# Substitutions in a nanobody modelled against a Bacillus cereus protein

The target is the Cpl-7 lysozyme C-terminal domain-containing protein from Bacillus cereus.

Target sequence: MSNMDKVAAGILNAFNIQSGNSTSTPNKTNEQIADEVINGKWGNGEDRKNRLRAAGYDPAVIQALVNKKLS

Starting nanobody (both chains numbered sequentially): QVQLVESGGGLVQPGGSLRLSCAASRSLSSITLAGWYRQAPGKERESVASHGPYGNTYYADSVKGRFTISRDNAKNTVYLQMNSLKPEDTAVYYCTTESLTSGRTSWGQGTQVTVSS

This is the structural model for those sequences.
Amino acid sequence: MSNMDKVAAGILNAFNIQSGNSTSTPNKTNEQIADEVINGKWGNGEDRKNRLRAAGYDPAVIQALVNKKLS
Amino acid sequence: QVQLVESGGGLVQPGGSLRLSCAASRSLSSITLAGWYRQAPGKERESVASHGPYGNTYYADSVKGRFTISRDNAKNTVYLQMNSLKPEDTAVYYCTTESLTSGRTSWGQGTQVTVSS
């Protein structure tokens, strides 16, 4: 695990704490979400992108993982 | 481009059943996500059911246990079996497919389902 990965995780956690009472931290990794997309859980097209954003995920990052898994 | 044509809609009494069909103009790839959406008058279009390329299915809570999505790759057809229909199921139902790698999405023209006593 690189030092850059650890710093990024620390920054994300600090940001969530600074956002006040919010506990909206994604519970699943991007890899897990990509698997769910492939299985159909998140819907299609623009609807899927909207659902992913609402849950705190970046649709472009998820799509790249989907593409990699299906290559 | 995949062209999608829905059929099987109509008028039905509460408690009745309908089977919607969605014929694709050519073979759907093994990485194609299929789904059904619906739009009632004055409401936003909503997901009803989806069928992943490996056989997983997902349903909106409002239809779970009553609707079944299925896919027949030999016939290039996606189905939605709708049982125990309720007036709130009244909507135009749309079939959609998406190539998961390219993101290319196709939508049918829709088929009207009306559930009325």

Every structure and outcome here is computed, and none rests on a binding measurement.

## Design 1

The p.Asn56Ile/p.Tyr58His form is predicted to perform better than the starting nanobody and becomes the incumbent. In CDR2, Ile56 still lies against target Asn39 but cannot keep asparagine's hydrogen bond. The smaller His58 ring retains target Gly40 and Lys41 while leaving Asn39, and binder Thr101 gains contact with target Asn67. The hydrogen bond appears dispensable, although neither substitution can be credited alone.

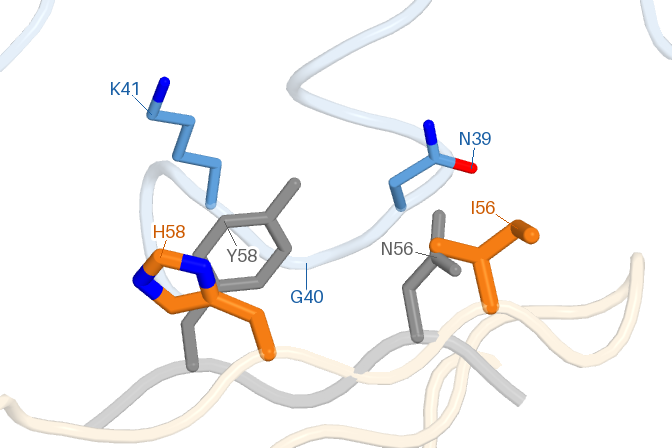
Substitutions p.Asn56Ile and p.Tyr58His (old side chains gray, new orange) beside target Asn39, Gly40 and Lys41 (blue). Here and below, any dashes link polar atoms that lie close in one sampled model; only those that persist from model to model count as bonds in the text.

## Design 2

The predicted interface for p.Tyr54Ser/p.Leu100Ile is far worse than the incumbent's. Beforehand, Tyr54 in CDR2 rests on target Ile38, while Leu100 in CDR3 meets target Leu70 and bonds through its backbone to Gln63. The variant cannot be placed reliably. Losing the ring or moving the side-chain branch may spoil the fit to these nonpolar helix residues.

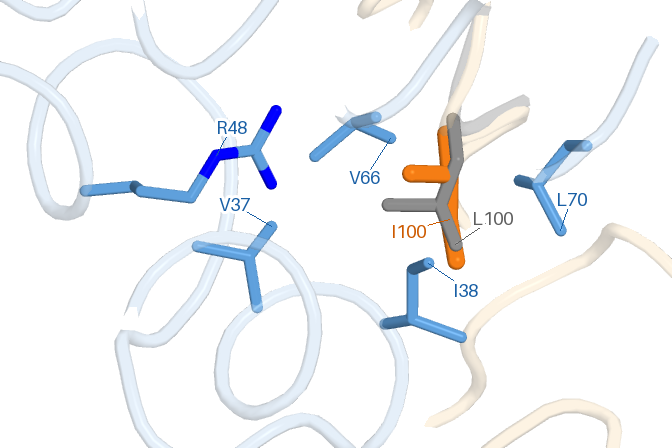
Substitution p.Leu100Ile near target Ile38, Val66 and Leu70.

## Design 3

The p.Gly103Glu variant's modelled grip is tighter than before, and it is carried forward. Glycine at this CDR3 position has no steady contact, whereas glutamate forms a salt bridge with target Lys49 and packs against Gln63. The gain plausibly comes from having a side chain that reaches the target, though this comparison cannot separate charge from packing.

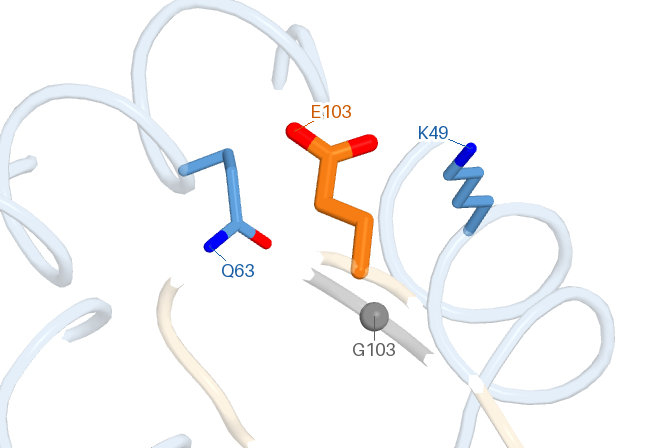
Substitution p.Gly103Glu with target Lys49 and Gln63.

## Design 4

The p.Ile56Gly/p.His58Tyr variant is expected to bind less strongly than the incumbent. Gly56 only grazes target Asn39, which isoleucine packed against, and binder Leu33 loses its packing with target Asn44. Tyr58 meets target Gly40 and Lys41 as histidine did, so the missing side chain at 56 is the likelier cause.

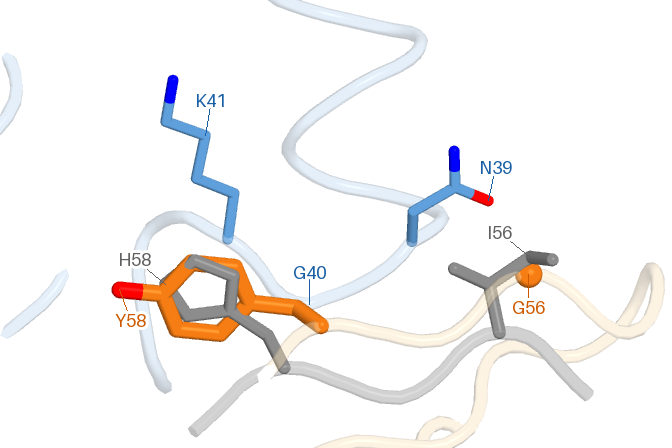
Substitutions p.Ile56Gly and p.His58Tyr with target Asn39, Gly40 and Lys41.

## Design 5

Against the incumbent, p.Gly52Ile/p.Ile56Thr loses heavily on predicted binding. In the incumbent's CDR2, Gly52 brushes target Ile38 and Ile56 lies against Asn39; the variant yields no dependable complex. Isoleucine may crowd the space glycine leaves, or the smaller, more polar threonine may pack poorly.

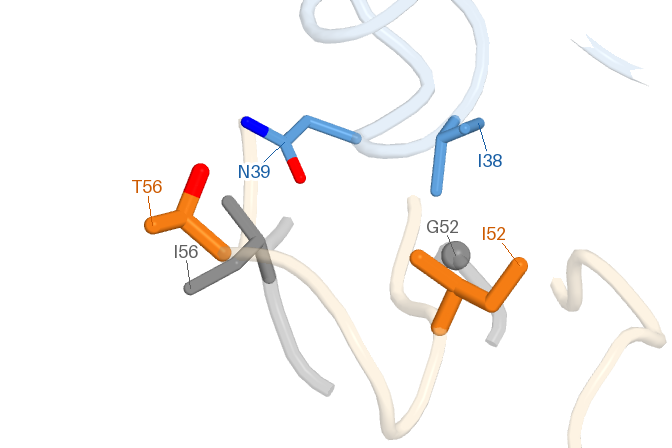
Substitutions p.Gly52Ile and p.Ile56Thr near target Ile38 and Asn39.

## Design 6

The p.Leu33Ile/p.Glu103Asp form is predicted to perform far worse than the incumbent. Leu33 in CDR1 had covered target loop residues Gly40 and Asn44, with a backbone hydrogen bond to the latter, while Glu103 reached target Lys49 and Gln63. The new arrangement is uncertain. Both substitutions conserve chemistry, suggesting that branching or length matters.

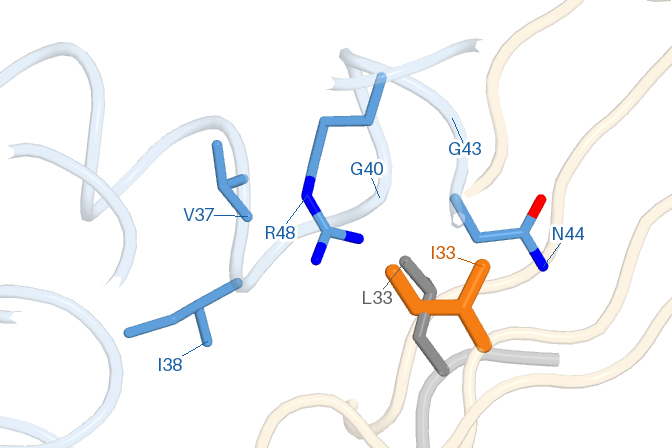
Substitution p.Leu33Ile near target Gly40, Gly43 and Asn44.

## Design 7

The computed interface for p.Thr96Leu/p.Thr101His falls far below the incumbent's. In CDR3, Thr96 had contacted target Asn44, and Thr101 target Asn67 and Leu70. Either larger replacement might overfill its site, but no trustworthy placement emerges to show this.

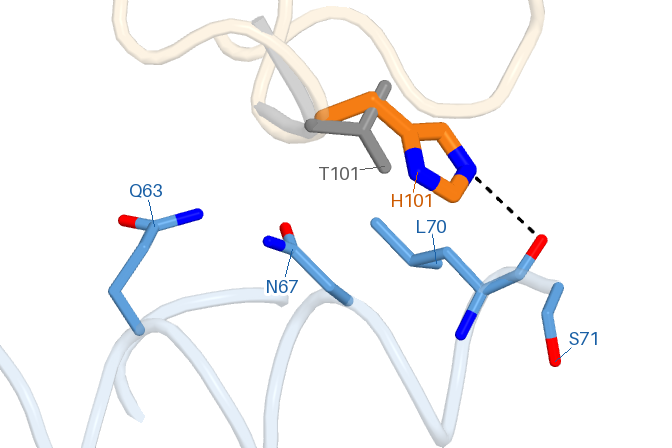
Substitution p.Thr101His near target Gln63, Asn67 and Leu70.

## Design 8

The p.Ile31Ser/p.Thr105Ser variant has a tighter predicted grip and becomes the incumbent. Ser31 in CDR1 gives up most of isoleucine's contact with target Leu70, and Ser105 in CDR3 loses a marginal touch on target Gly45. Elsewhere, binder Pro53 gains target Leu70 and binder Leu100 gains Val66, while Thr101 leaves target Asn67. Smaller side chains may let neighbouring residues settle onto the nonpolar helix face.

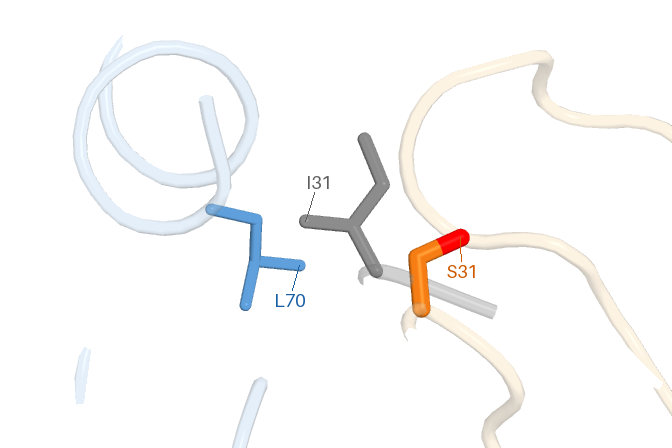
Substitution p.Ile31Ser beside target Leu70.

## Design 9

The p.Ser50Asn/p.Glu98Gln variant is expected to bind far less strongly than the incumbent. Ser50 in CDR2 had hydrogen-bonded to the target's Gly40 backbone. Glu98 in CDR3 had bonded to target Asn44 and the Gly45 backbone and formed a salt bridge with Arg48. The variant's position is unresolved, but neutral glutamine cannot form that bridge, and asparagine may be too large for serine's place.

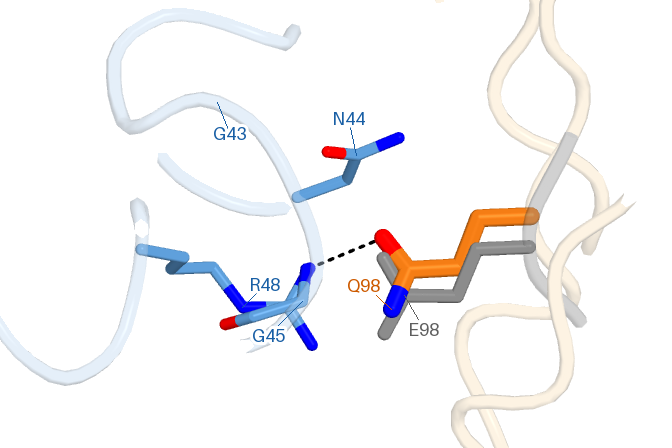
Substitution p.Glu98Gln near target Asn44, Gly45 and Arg48.

## Design 10

Against the incumbent, p.Gly35Ser/p.Thr96Lys loses by a wide margin on predicted binding. Both original residues face target Asn44, with Gly35 of CDR1 skimming it and Thr96 packed against it. No reliable binding mode results, perhaps because this site lacks room for added atoms, particularly a long, charged lysine.

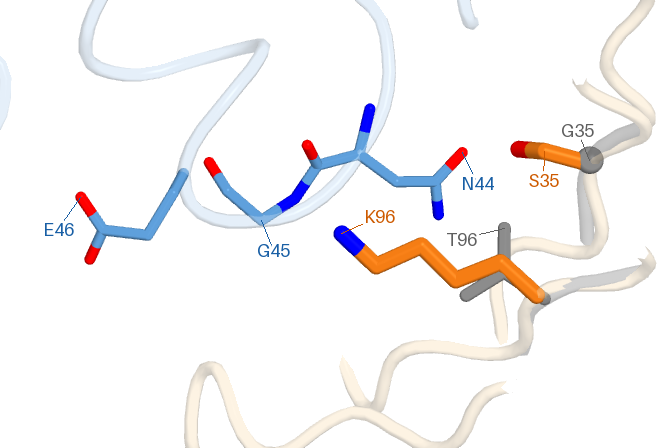
Substitutions p.Gly35Ser and p.Thr96Lys, overlaid on the earlier design's pose, with target Asn44, Gly45 and Glu46.

## Design 11

The p.Pro53Arg/p.Glu98Asp form is predicted to perform far worse than the incumbent. Arg53 in CDR2 keeps proline's contacts with target Ile38 and Leu70 and adds a backbone hydrogen bond to Ile38. The shorter Asp98 retains target Gly45 and Arg48 but no longer hydrogen-bonds to Asn44. Binder Leu33, Tyr37 and Ser50 also each lose an interaction with the target loop, which may outweigh new contacts from binder Ser31, Ser47 and His58.

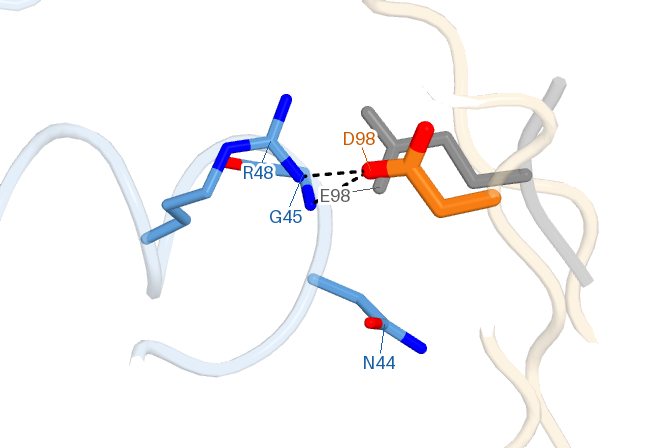
Substitution p.Glu98Asp with target Asn44, Gly45 and Arg48.

## Design 12

The modelled interface for p.Gly35Phe/p.Thr101Phe is far worse than the incumbent's. Phe35 presses on target Gly43 and Asn44, where glycine hardly reached, and Phe101 shifts from target Leu70 to Asn67 and Ser71. Binder Thr96 and Glu98 gain interactions with target Asn44, but Leu33 loses its hold there and Pro53 leaves target Leu70. The rings seem to displace more useful contacts.

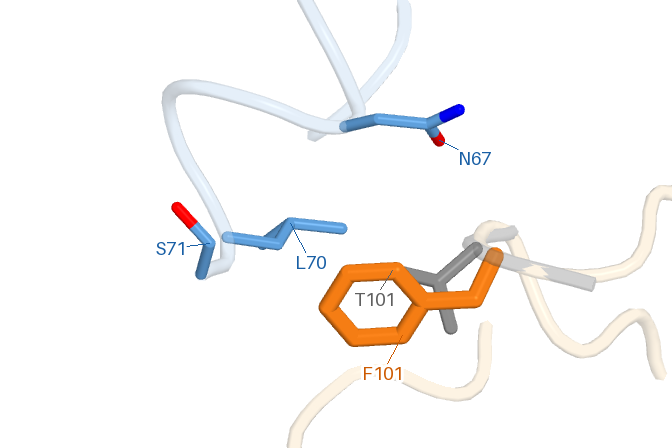
Substitution p.Thr101Phe with target Asn67, Leu70 and Ser71.

## Design 13

The p.Pro53Phe/p.Glu103Ser variant's predicted grip is much looser than before. Phe53 retains target Ile38 and Leu70, adding a backbone bond to Ile38, while Ser103 loses target Lys49 and scarcely reaches Gln63. Binder Ser47 gains a bond to target Arg51, but Leu33 releases target Asn44 and Ser50 stops packing against target Gly40. Lost proline rigidity or lost packing at 103 could be responsible.

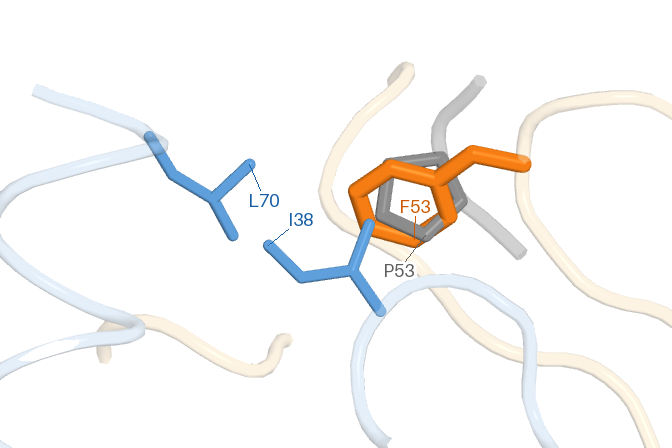
Substitution p.Pro53Phe with target Ile38 and Leu70.

## Design 14

The p.Ile56Val/p.Ser99Asp variant is expected to bind more strongly than the incumbent and replaces it. Valine, one carbon smaller, preserves the packing against target Asn39. Neither serine nor aspartate at CDR3 position 99 steadily engages the target, so the contacts leave the gain unexplained.

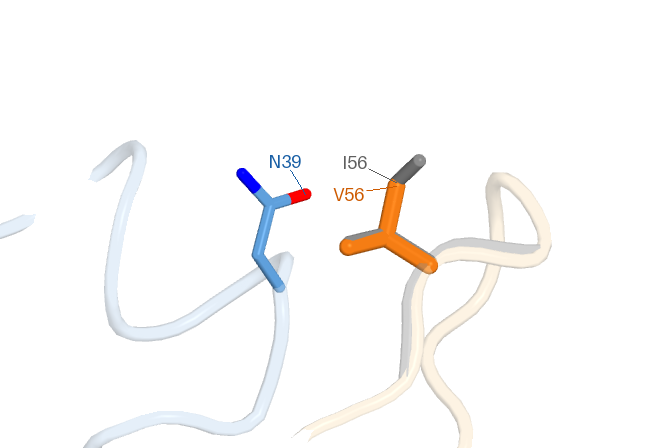
Substitution p.Ile56Val beside target Asn39.

## Design 15

Against the incumbent, p.Gly35Asn/p.Ser50Gly loses heavily on computed binding. Asn35 gains packing and a hydrogen bond with target Asn44, but binder Tyr37 loses its packing and Glu98 its bond to that residue. Gly50 lacks the hydroxyl that bonded to target Gly40. The new bond apparently cannot repay the disruption of this polar network.

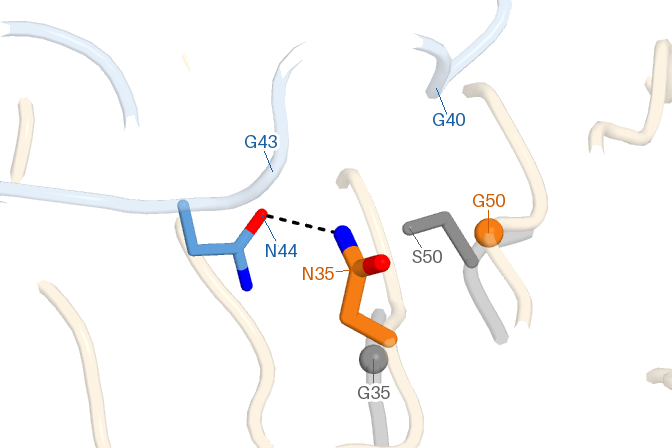
Substitutions p.Gly35Asn and p.Ser50Gly with target Gly40, Gly43 and Asn44.

## Design 16

The p.Leu33Tyr/p.Pro53Ile form is predicted to perform far worse than the incumbent. Tyr33 spreads across target Gly40, Gly43 and Asn44 but loses leucine's backbone bond, and neighbouring contacts with Asn44 rearrange. Ile53 keeps proline's packing and adds a backbone bond to target Ile38, while binder Tyr54 loses target Lys69 and Leu70. Added bulk may shift both binder loops.

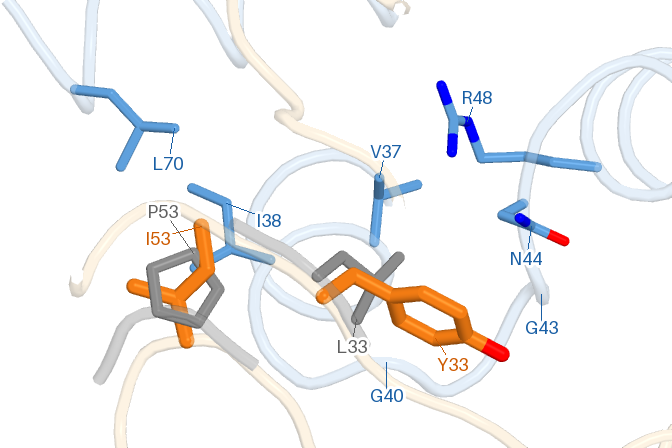
Substitutions p.Leu33Tyr and p.Pro53Ile with target Ile38, Gly40, Asn44 and Leu70.

## Design 17

The predicted interface for p.Tyr54Trp/p.Glu103Arg is about equal to that of the incumbent, which stays. Trp54 retains target Ile38 and Leu70, trading a bond to the Lys69 backbone for packing against Lys69 and Asp35. Arg103 still meets target Gln63 but puts a positive charge near Lys49. Either the salt bridge matters little or the larger ring offsets its loss.

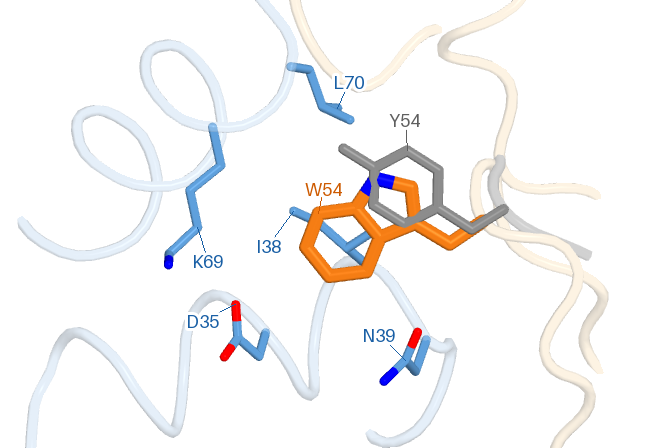
Substitution p.Tyr54Trp with target Asp35, Ile38, Lys69 and Leu70.

## Design 18

The p.Glu103Pro variant's modelled grip is about the same as before, and it is not carried forward. Proline loses the salt bridge to target Lys49 but keeps the packing against Gln63, while binder Leu100 gains target Ile38. Glutamate, arginine and proline all reach target Gln63, suggesting that packing matters more than charge here.

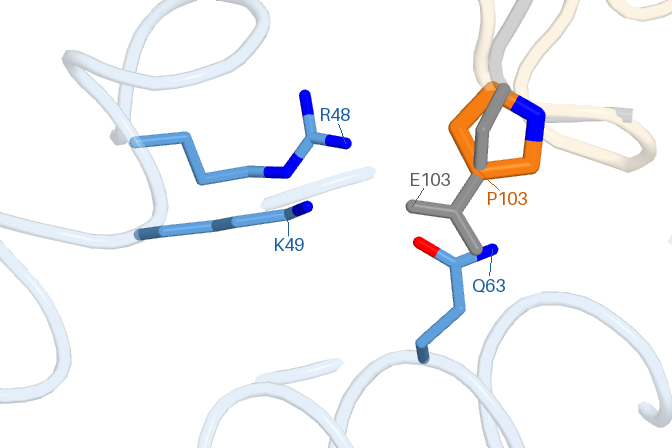
Substitution p.Glu103Pro with target Arg48, Lys49 and Gln63.

## Final design and target preferences

Design 14 is the best overall, with far better predicted binding than the start. It carries p.Ile31Ser, p.Asn56Val, p.Tyr58His, p.Ser99Asp, p.Gly103Glu and p.Thr105Ser.

Final sequence: QVQLVESGGGLVQPGGSLRLSCAASRSLSSSTLAGWYRQAPGKERESVASHGPYGVTHYADSVKGRFTISRDNAKNTVYLQMNSLKPEDTAVYYCTTEDLTSERSSWGQGTQVTVSS

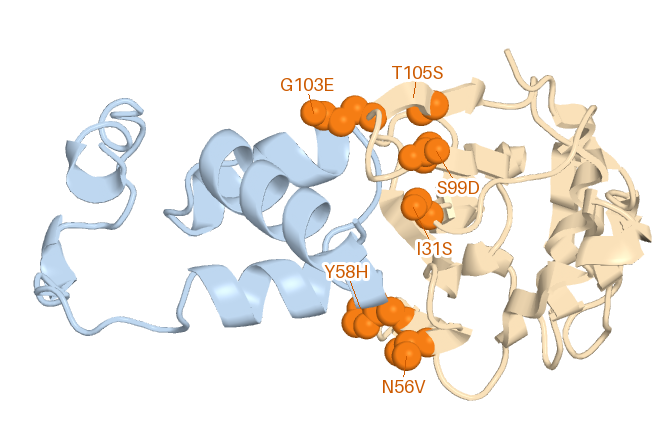
The final complex, with target pale blue, binder pale orange and substituted side chains as orange spheres.

The predictions favor a close fit around the target's Gly40–Gly45 loop. Binder Leu33, framework Tyr37 and Thr96 surround target Asn44, Gly35 leaves room, Ser50 offers a hydroxyl to target Gly40, and Glu98 pairs with target Arg48.

On the helices, they favor Pro53, an aromatic residue at 54, Leu100 and a compact Thr101 over the target's nonpolar Ile38, Val66 and Leu70. Valine or isoleucine at 56 suits target Asn39, His58 covers target Gly40 and Lys41, and position 103 benefits from a side chain that reaches target Gln63.

They disfavor enlarging binder positions 35, 52, 96 or 101, removing the side chain at 56, and replacing Leu33, Ser50, Pro53 or Glu98. These cautions all come from paired substitutions, so each residue's share is inferred.